Substitutions in a minibinder against a Nannocystis 4VR domain protein

The surface this binder covered on its target, the 4-vinyl reductase 4VR domain-containing protein from Nannocystis, was a largely nonpolar patch of helices, strands and loops. All structures and binding outcomes here were computed, and none was measured experimentally.

Target sequence: MTQYVPMAPNITVYGQTTSVFIDVLKQFSVLQKAMLDALGVEQFDPHSWYPQELILRAYQKVDLVLGGRGLERFGRQIPPLVAFPPGIDDAHTVLSMLDATYHLNHSRDGVPMLDLATGEMTEGIGHYAYERVGEREVLMRCDNPYPCRFDMGLIAGFAERFAAGVEMSHEPGGCRAKGGEKCVYRVRW

Starting minibinder, 63 residues: MSEEGRRAFRESLEYYAELLRERGIELDVDALMDESLAEALARIFKADPGSMLFIAALLEAFR

Most initial contacts came from the binder's helices 3 and 4. Each trial was built on, and compared with, the best design so far.

Trial 1 made L19V in helix 1, where leucine grazed target Ala83. Predicted affinity was lower. The variant could not be placed reliably, and so light a contact hardly explained the loss.

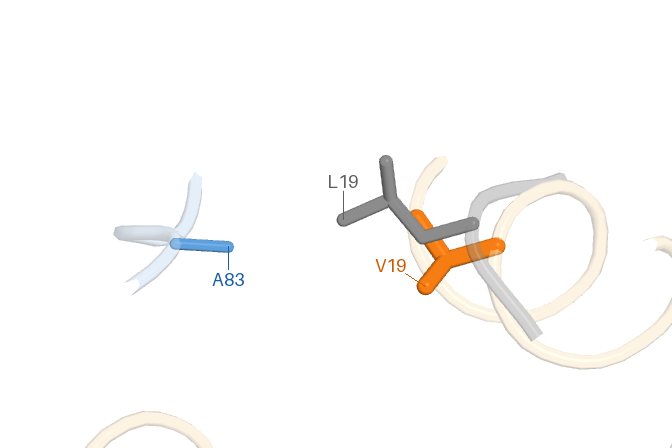
L19V near target Ala83, with the old side chain gray, the new one orange and target residues blue. Each close-up shows one of several predicted models, with close polar atoms joined by dashes; the text follows the consensus of the predictions, so the two can differ.

Trial 2 tested M52E in helix 4, whose methionine lay against target Tyr14, Thr101, Leu104 and Asn105. Predicted binding was greatly reduced, and no dependable pose emerged. Burying a carboxylate there probably cost too much, since it must shed water without an opposite charge to compensate.

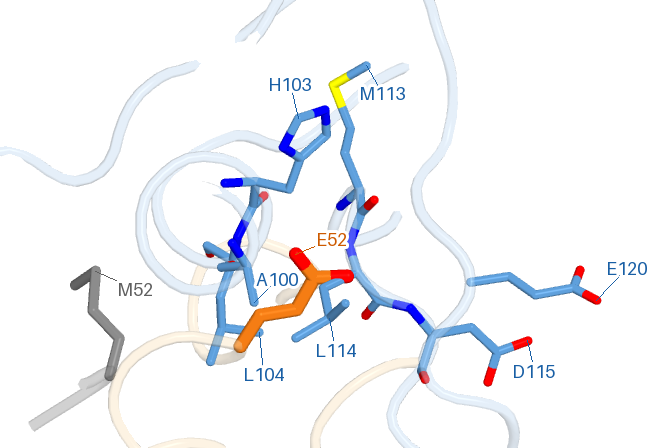
M52E overlaid on the earlier pose, near target His103, Leu104 and Asp115.

Trial 3 combined M52F, A56L and A57L in helix 4. Beyond the Met52 site, Ala56 brushed target Met97, Ala100 and Thr101, while Ala57 sat against Pro85, Ile88 and Met97. The modelled interaction got much weaker, leaving the binder's position uncertain. The bulkier side chains may have crowded the interface, though none could be blamed individually.

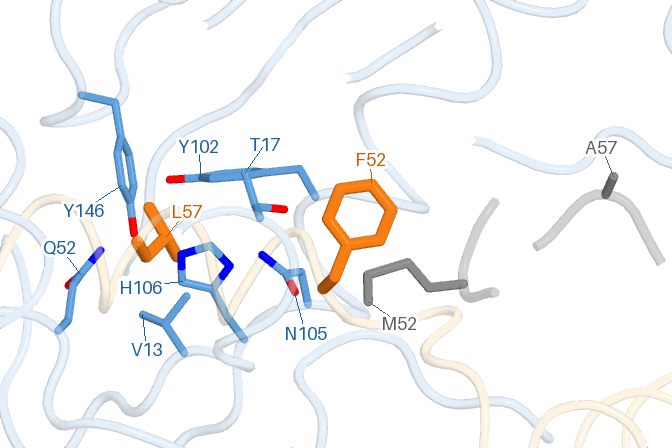
M52F and A57L overlaid on the earlier pose, near target Thr17, Tyr102 and Asn105.

Trial 4 brought A42E in helix 3 together with L53F and E60H in helix 4. Leu53 lay among target Val82, Phe84, Met97, Thr101 and Phe158, while Ala42 grazed Leu116 and Glu60 grazed Met97. Predicted affinity was higher, making this the best design so far. Phe53 contacted target Val82, Thr101 and Phe158, His60 met Thr93 and Met97, and both Glu42 and Ile55 reached Leu116. The aromatic ring plausibly filled the hydrophobic pocket better, but any of the three substitutions could have contributed.

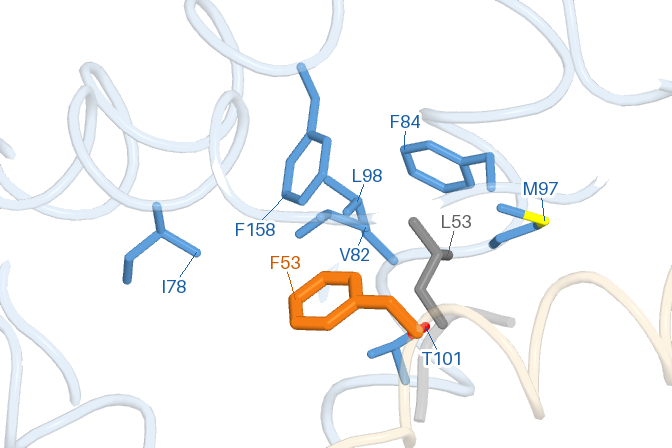
L53F among target Val82, Phe84, Met97, Thr101 and Phe158.

Trial 5 tried L59I in helix 4, where leucine lightly touched target Leu114, Leu116 and Gly119. It was inferior by the score. Ile59 only skimmed Leu114, and binder Arg63 lost a hydrogen bond to the backbone of target Thr118. Binder Phe54 and Ile55 also lost contacts, suggesting that branching nearer the backbone unsettled the helix's fit.

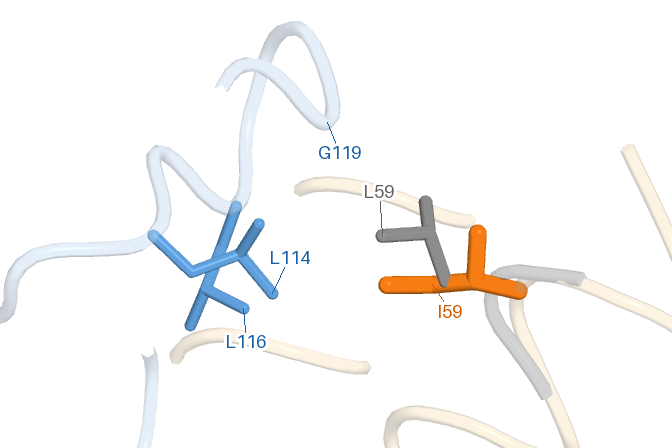
L59I beside target Leu114, Leu116 and Gly119.

Trial 6 grouped L19A, F45Q and M52D. Leu19 bordered target Ala83, Phe45 in helix 3 covered Trp49, Leu104 and Pro112, and Met52 had its original partners. Predicted affinity fell sharply. Ala19 made no lasting contact, Gln45 only glancing ones, and Asp52 kept just target Thr101 and Leu104. Putting polar groups on this nonpolar surface was the likely problem.

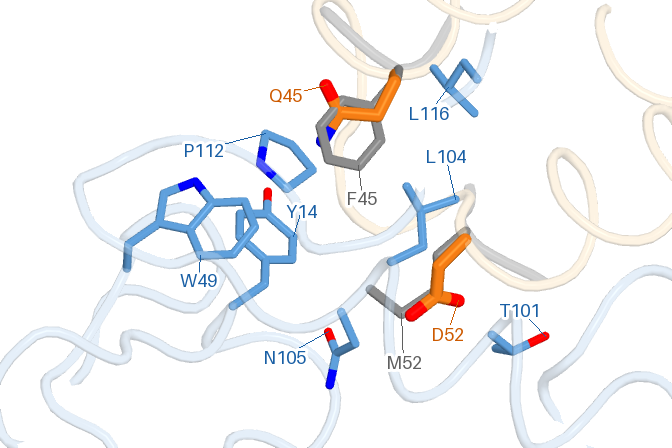
M52D and F45Q near target Tyr14, Trp49, Thr101 and Leu104.

Trial 7 made K46R at a helix 3 position with no persistent target contact. Predicted binding was essentially unchanged, so lysine stayed. Arginine preserved the charge and likewise found no partner.

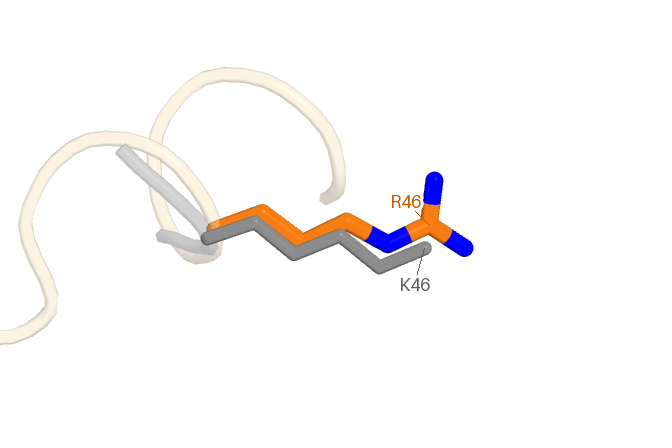
K46R, with no target residue close enough to draw.

Trial 8 used F45W to enlarge the ring covering target Trp49, Leu104 and Pro112. The two designs were about level by the score, and phenylalanine was retained. Trp45 kept those partners and added Leu116, but binder Glu42, Met52 and Phe54 lost contacts, perhaps cancelling the gain.

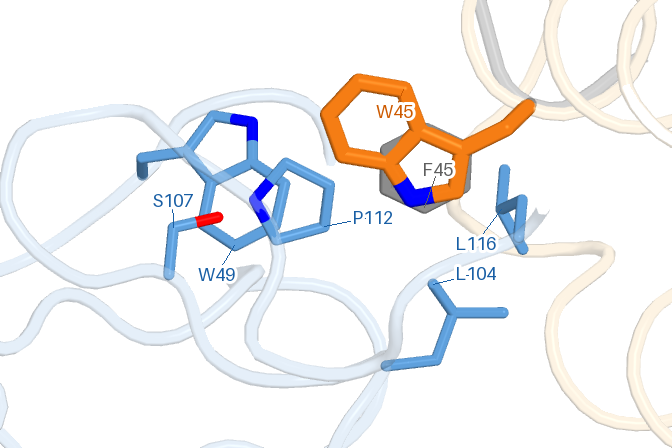
F45W beside target Trp49, Leu104, Pro112 and Leu116.

In trial 9, L59M replaced the leucine skirting target Leu114, Leu116 and Gly119. Predicted affinity hardly moved, and the substitution was not kept. Met59 settled against Leu116 as binder Ile55 left it, apparently an even trade. A flexible, unbranched chain seemed easier to accommodate than isoleucine.

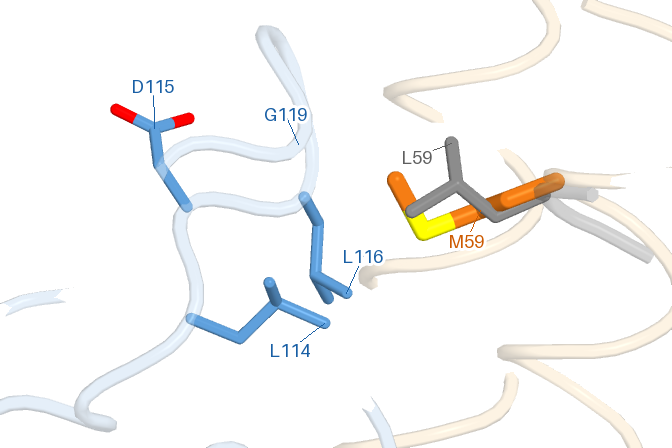
L59M near target Leu114, Asp115, Leu116 and Gly119.

Trial 10, I55V, shortened a helix 4 residue resting on target Leu104 and Leu116. Predicted binding improved, and Val55 joined the best design so far. It retained only Leu116, while binder Glu42 came near the similarly charged target Asp115. These contacts did not explain the gain.

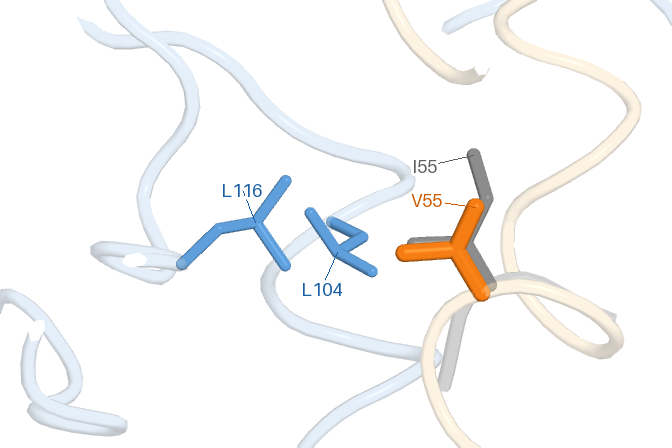
I55V beside target Leu104 and Leu116.

Trial 11 introduced F45R at the ring facing target Trp49, Leu104 and Pro112. This substitution was expected to reduce affinity greatly. Arg45 held only Leu104, and binder Pro49 also lost target Trp49. Since tryptophan had been tolerated, the site seemed to prefer a broad aromatic surface to a charged chain.

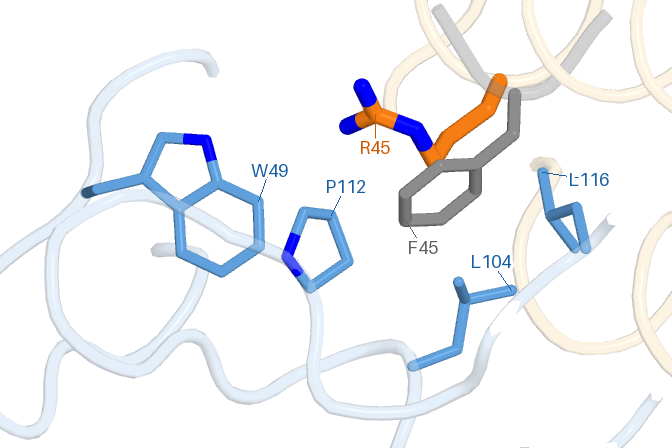
F45R near target Trp49, Leu104 and Pro112.

Trial 12 made R23H in helix 1, where arginine just reached target His47. The modelled interaction got weaker. The shorter histidine had no consistent partner, although losing such a marginal contact was a thin explanation.

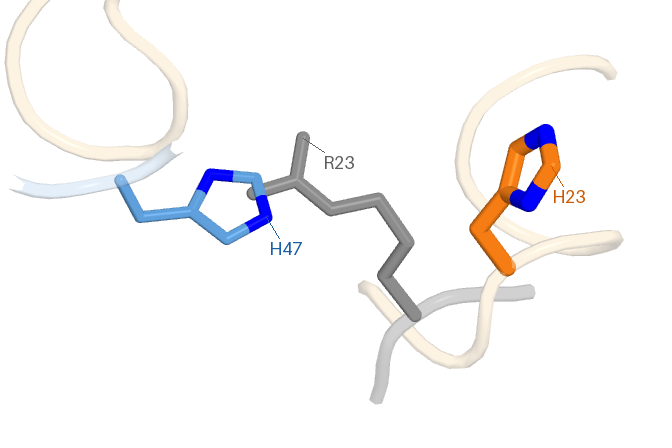
R23H near target His47.

Trial 13 tested Y15E in helix 1, replacing a tyrosine that by then only brushed target Ala83 and Phe84. It was superior by the score and became the best design so far. The binder shifted: Glu15 lay against target Pro86, Tyr16 met Pro85 and hydrogen-bonded to the Ala83 backbone, and Arg23 contacted Ala83. Binder Glu42 also moved away from target Asp115. Closer engagement of helix 1 and less charge repulsion probably outweighed the contacts lost with target Pro112 and Ala117.

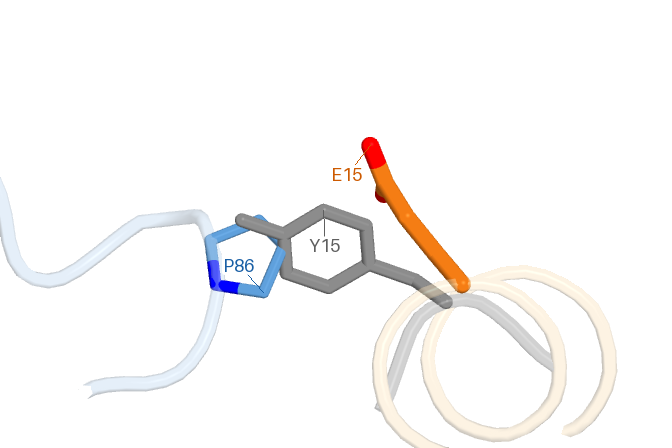
Y15E near target Pro86, with the old binder overlaid on the new pose.

Trial 14 placed D48L in the loop before helix 4, where the Asp48 backbone hydrogen-bonded to target Gln16. Predicted affinity was far lower. That bond survived, but despite gains elsewhere, binder Glu42, Pro49 and Phe53 parted from target Leu116, Val20 and Val82, respectively. Aspartate often stabilizes turns, so it may have been shaping this loop.

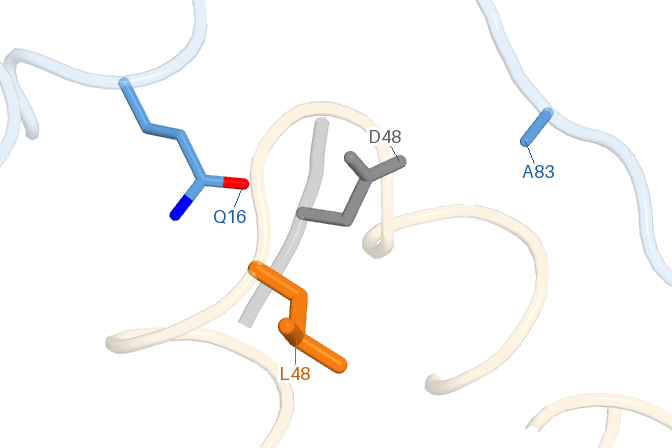
D48L near target Gln16 and Ala83.

Trial 15 combined E15R, Y16F and E42A. Glu15 touched target Pro86, Tyr16 engaged the Ala83 backbone, Pro85 and Pro86, and Glu42 leaned on Leu116. Predicted binding dropped steeply. The pose shifted, with Arg15 still on Pro86, Phe16 disengaged and Ala42 scarcely reaching Leu116. Removing the tyrosine hydroxyl was a plausible cause, though it was never tested alone.

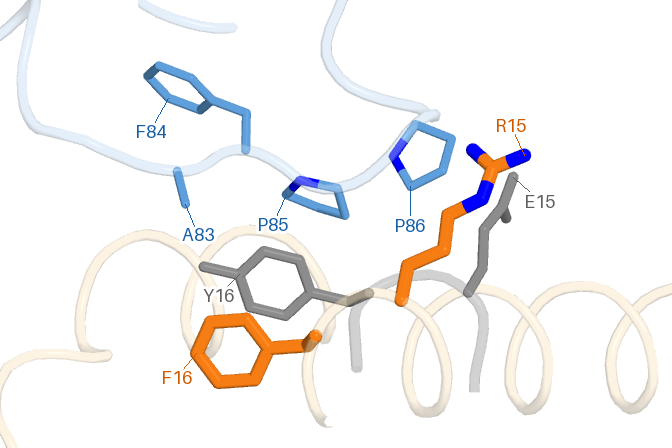
Y16F and E15R beside target Ala83, Phe84, Pro85 and Pro86.

Trial 16 made F53I, at a ring now surrounded by target Val82, Phe84, Pro85, Ile88, Val94, Met97, Leu98, Thr101 and Phe158. The variant was far inferior by the score and had no trustworthy pose. Leucine had fitted here in the starting design, so isoleucine's different branching may have mattered along with the lost bulk.

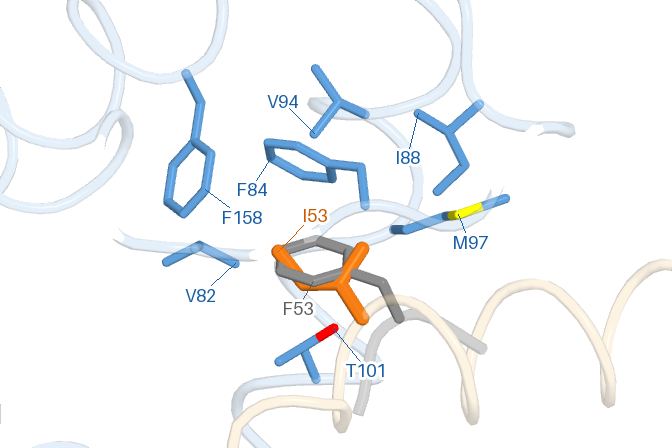
F53I among target Val82, Phe84, Ile88, Met97 and Phe158.

Trial 17 joined Y16N, K46A and P49E. Tyr16 held the target loop around Ala83, Lys46 now rested on target Tyr14, and the binder's loop residue Pro49 met Gln16 and Val20. The modelled interaction weakened greatly, with no clear binding arrangement. Lost packing or a less rigid loop could have been responsible.

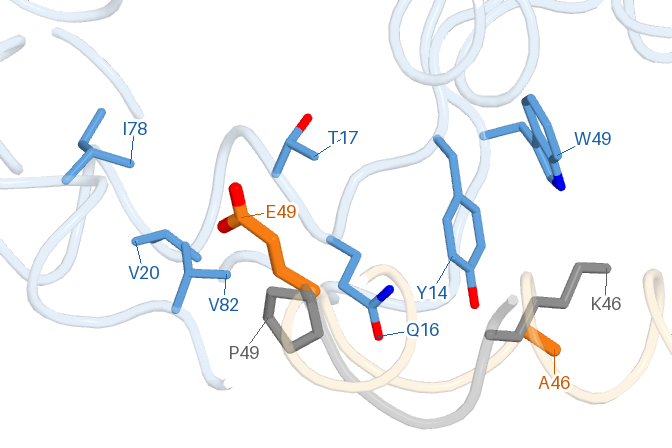
P49E and K46A overlaid on the earlier pose, near target Tyr14, Gln16 and Val20.

Trial 18 tested A38L, F45M and P49N. Ala38 in helix 3 touched target Leu116, and Pro49 touched Gln16 and Val20. Phe45 now covered target Tyr14, Leu104 and Asn105, with a backbone hydrogen bond to Gln16. Predicted affinity was much lower, and the binder's placement was unreliable. Crowding at position 38, or removal of either ring, might have accounted for it.

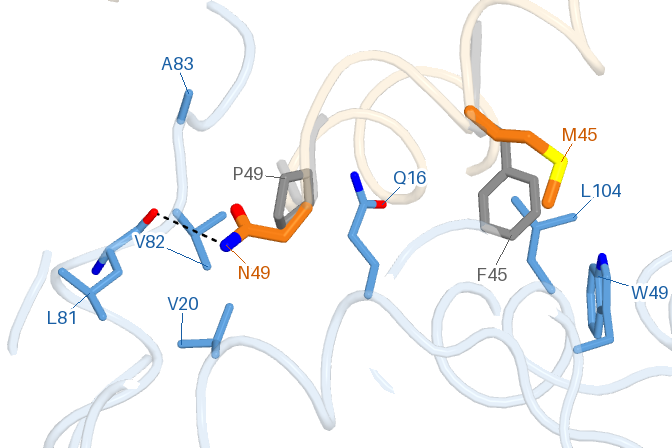
F45M and P49N near target Gln16, Val20, Trp49 and Leu104.

The best design overall came from trial 13. It carried Y15E, A42E, L53F, I55V and E60H, with a confidently modelled interface and far higher predicted affinity than the start.

Final sequence: MSEEGRRAFRESLEEYAELLRERGIELDVDALMDESLAEALERIFKADPGSMFFVAALLHAFR

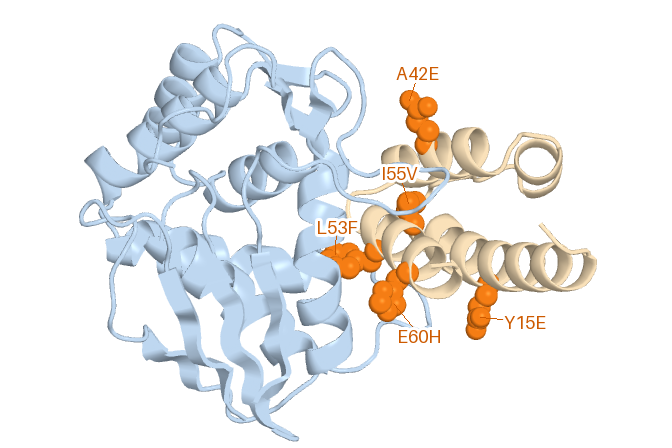
The final complex, with the target pale blue, the binder pale orange and substituted side chains as orange spheres.

Against this target, the predictions favored a hydrophobic center on the binder: phenylalanine at 53 in the pocket around target Val82, Met97 and Phe158, methionine at 52 against Thr101, and an aromatic at 45 and a compact valine at 55 beside Leu104. Leucine or methionine suited position 59, by the target's Leu116 loop. Around that center, they favored Glu15 and Tyr16 along target Ala83 to Pro86, and keeping Asp48 and Pro49 beside target Gln16. Binder Glu42 and His60 added contacts, though their separate value was not established. The changes to avoid, by these predictions, were a negative charge at 52, arginine at 45, isoleucine at 53 or 59, leucine at 48, valine at 19, histidine at 23, and enlarging 52, 56 and 57 together.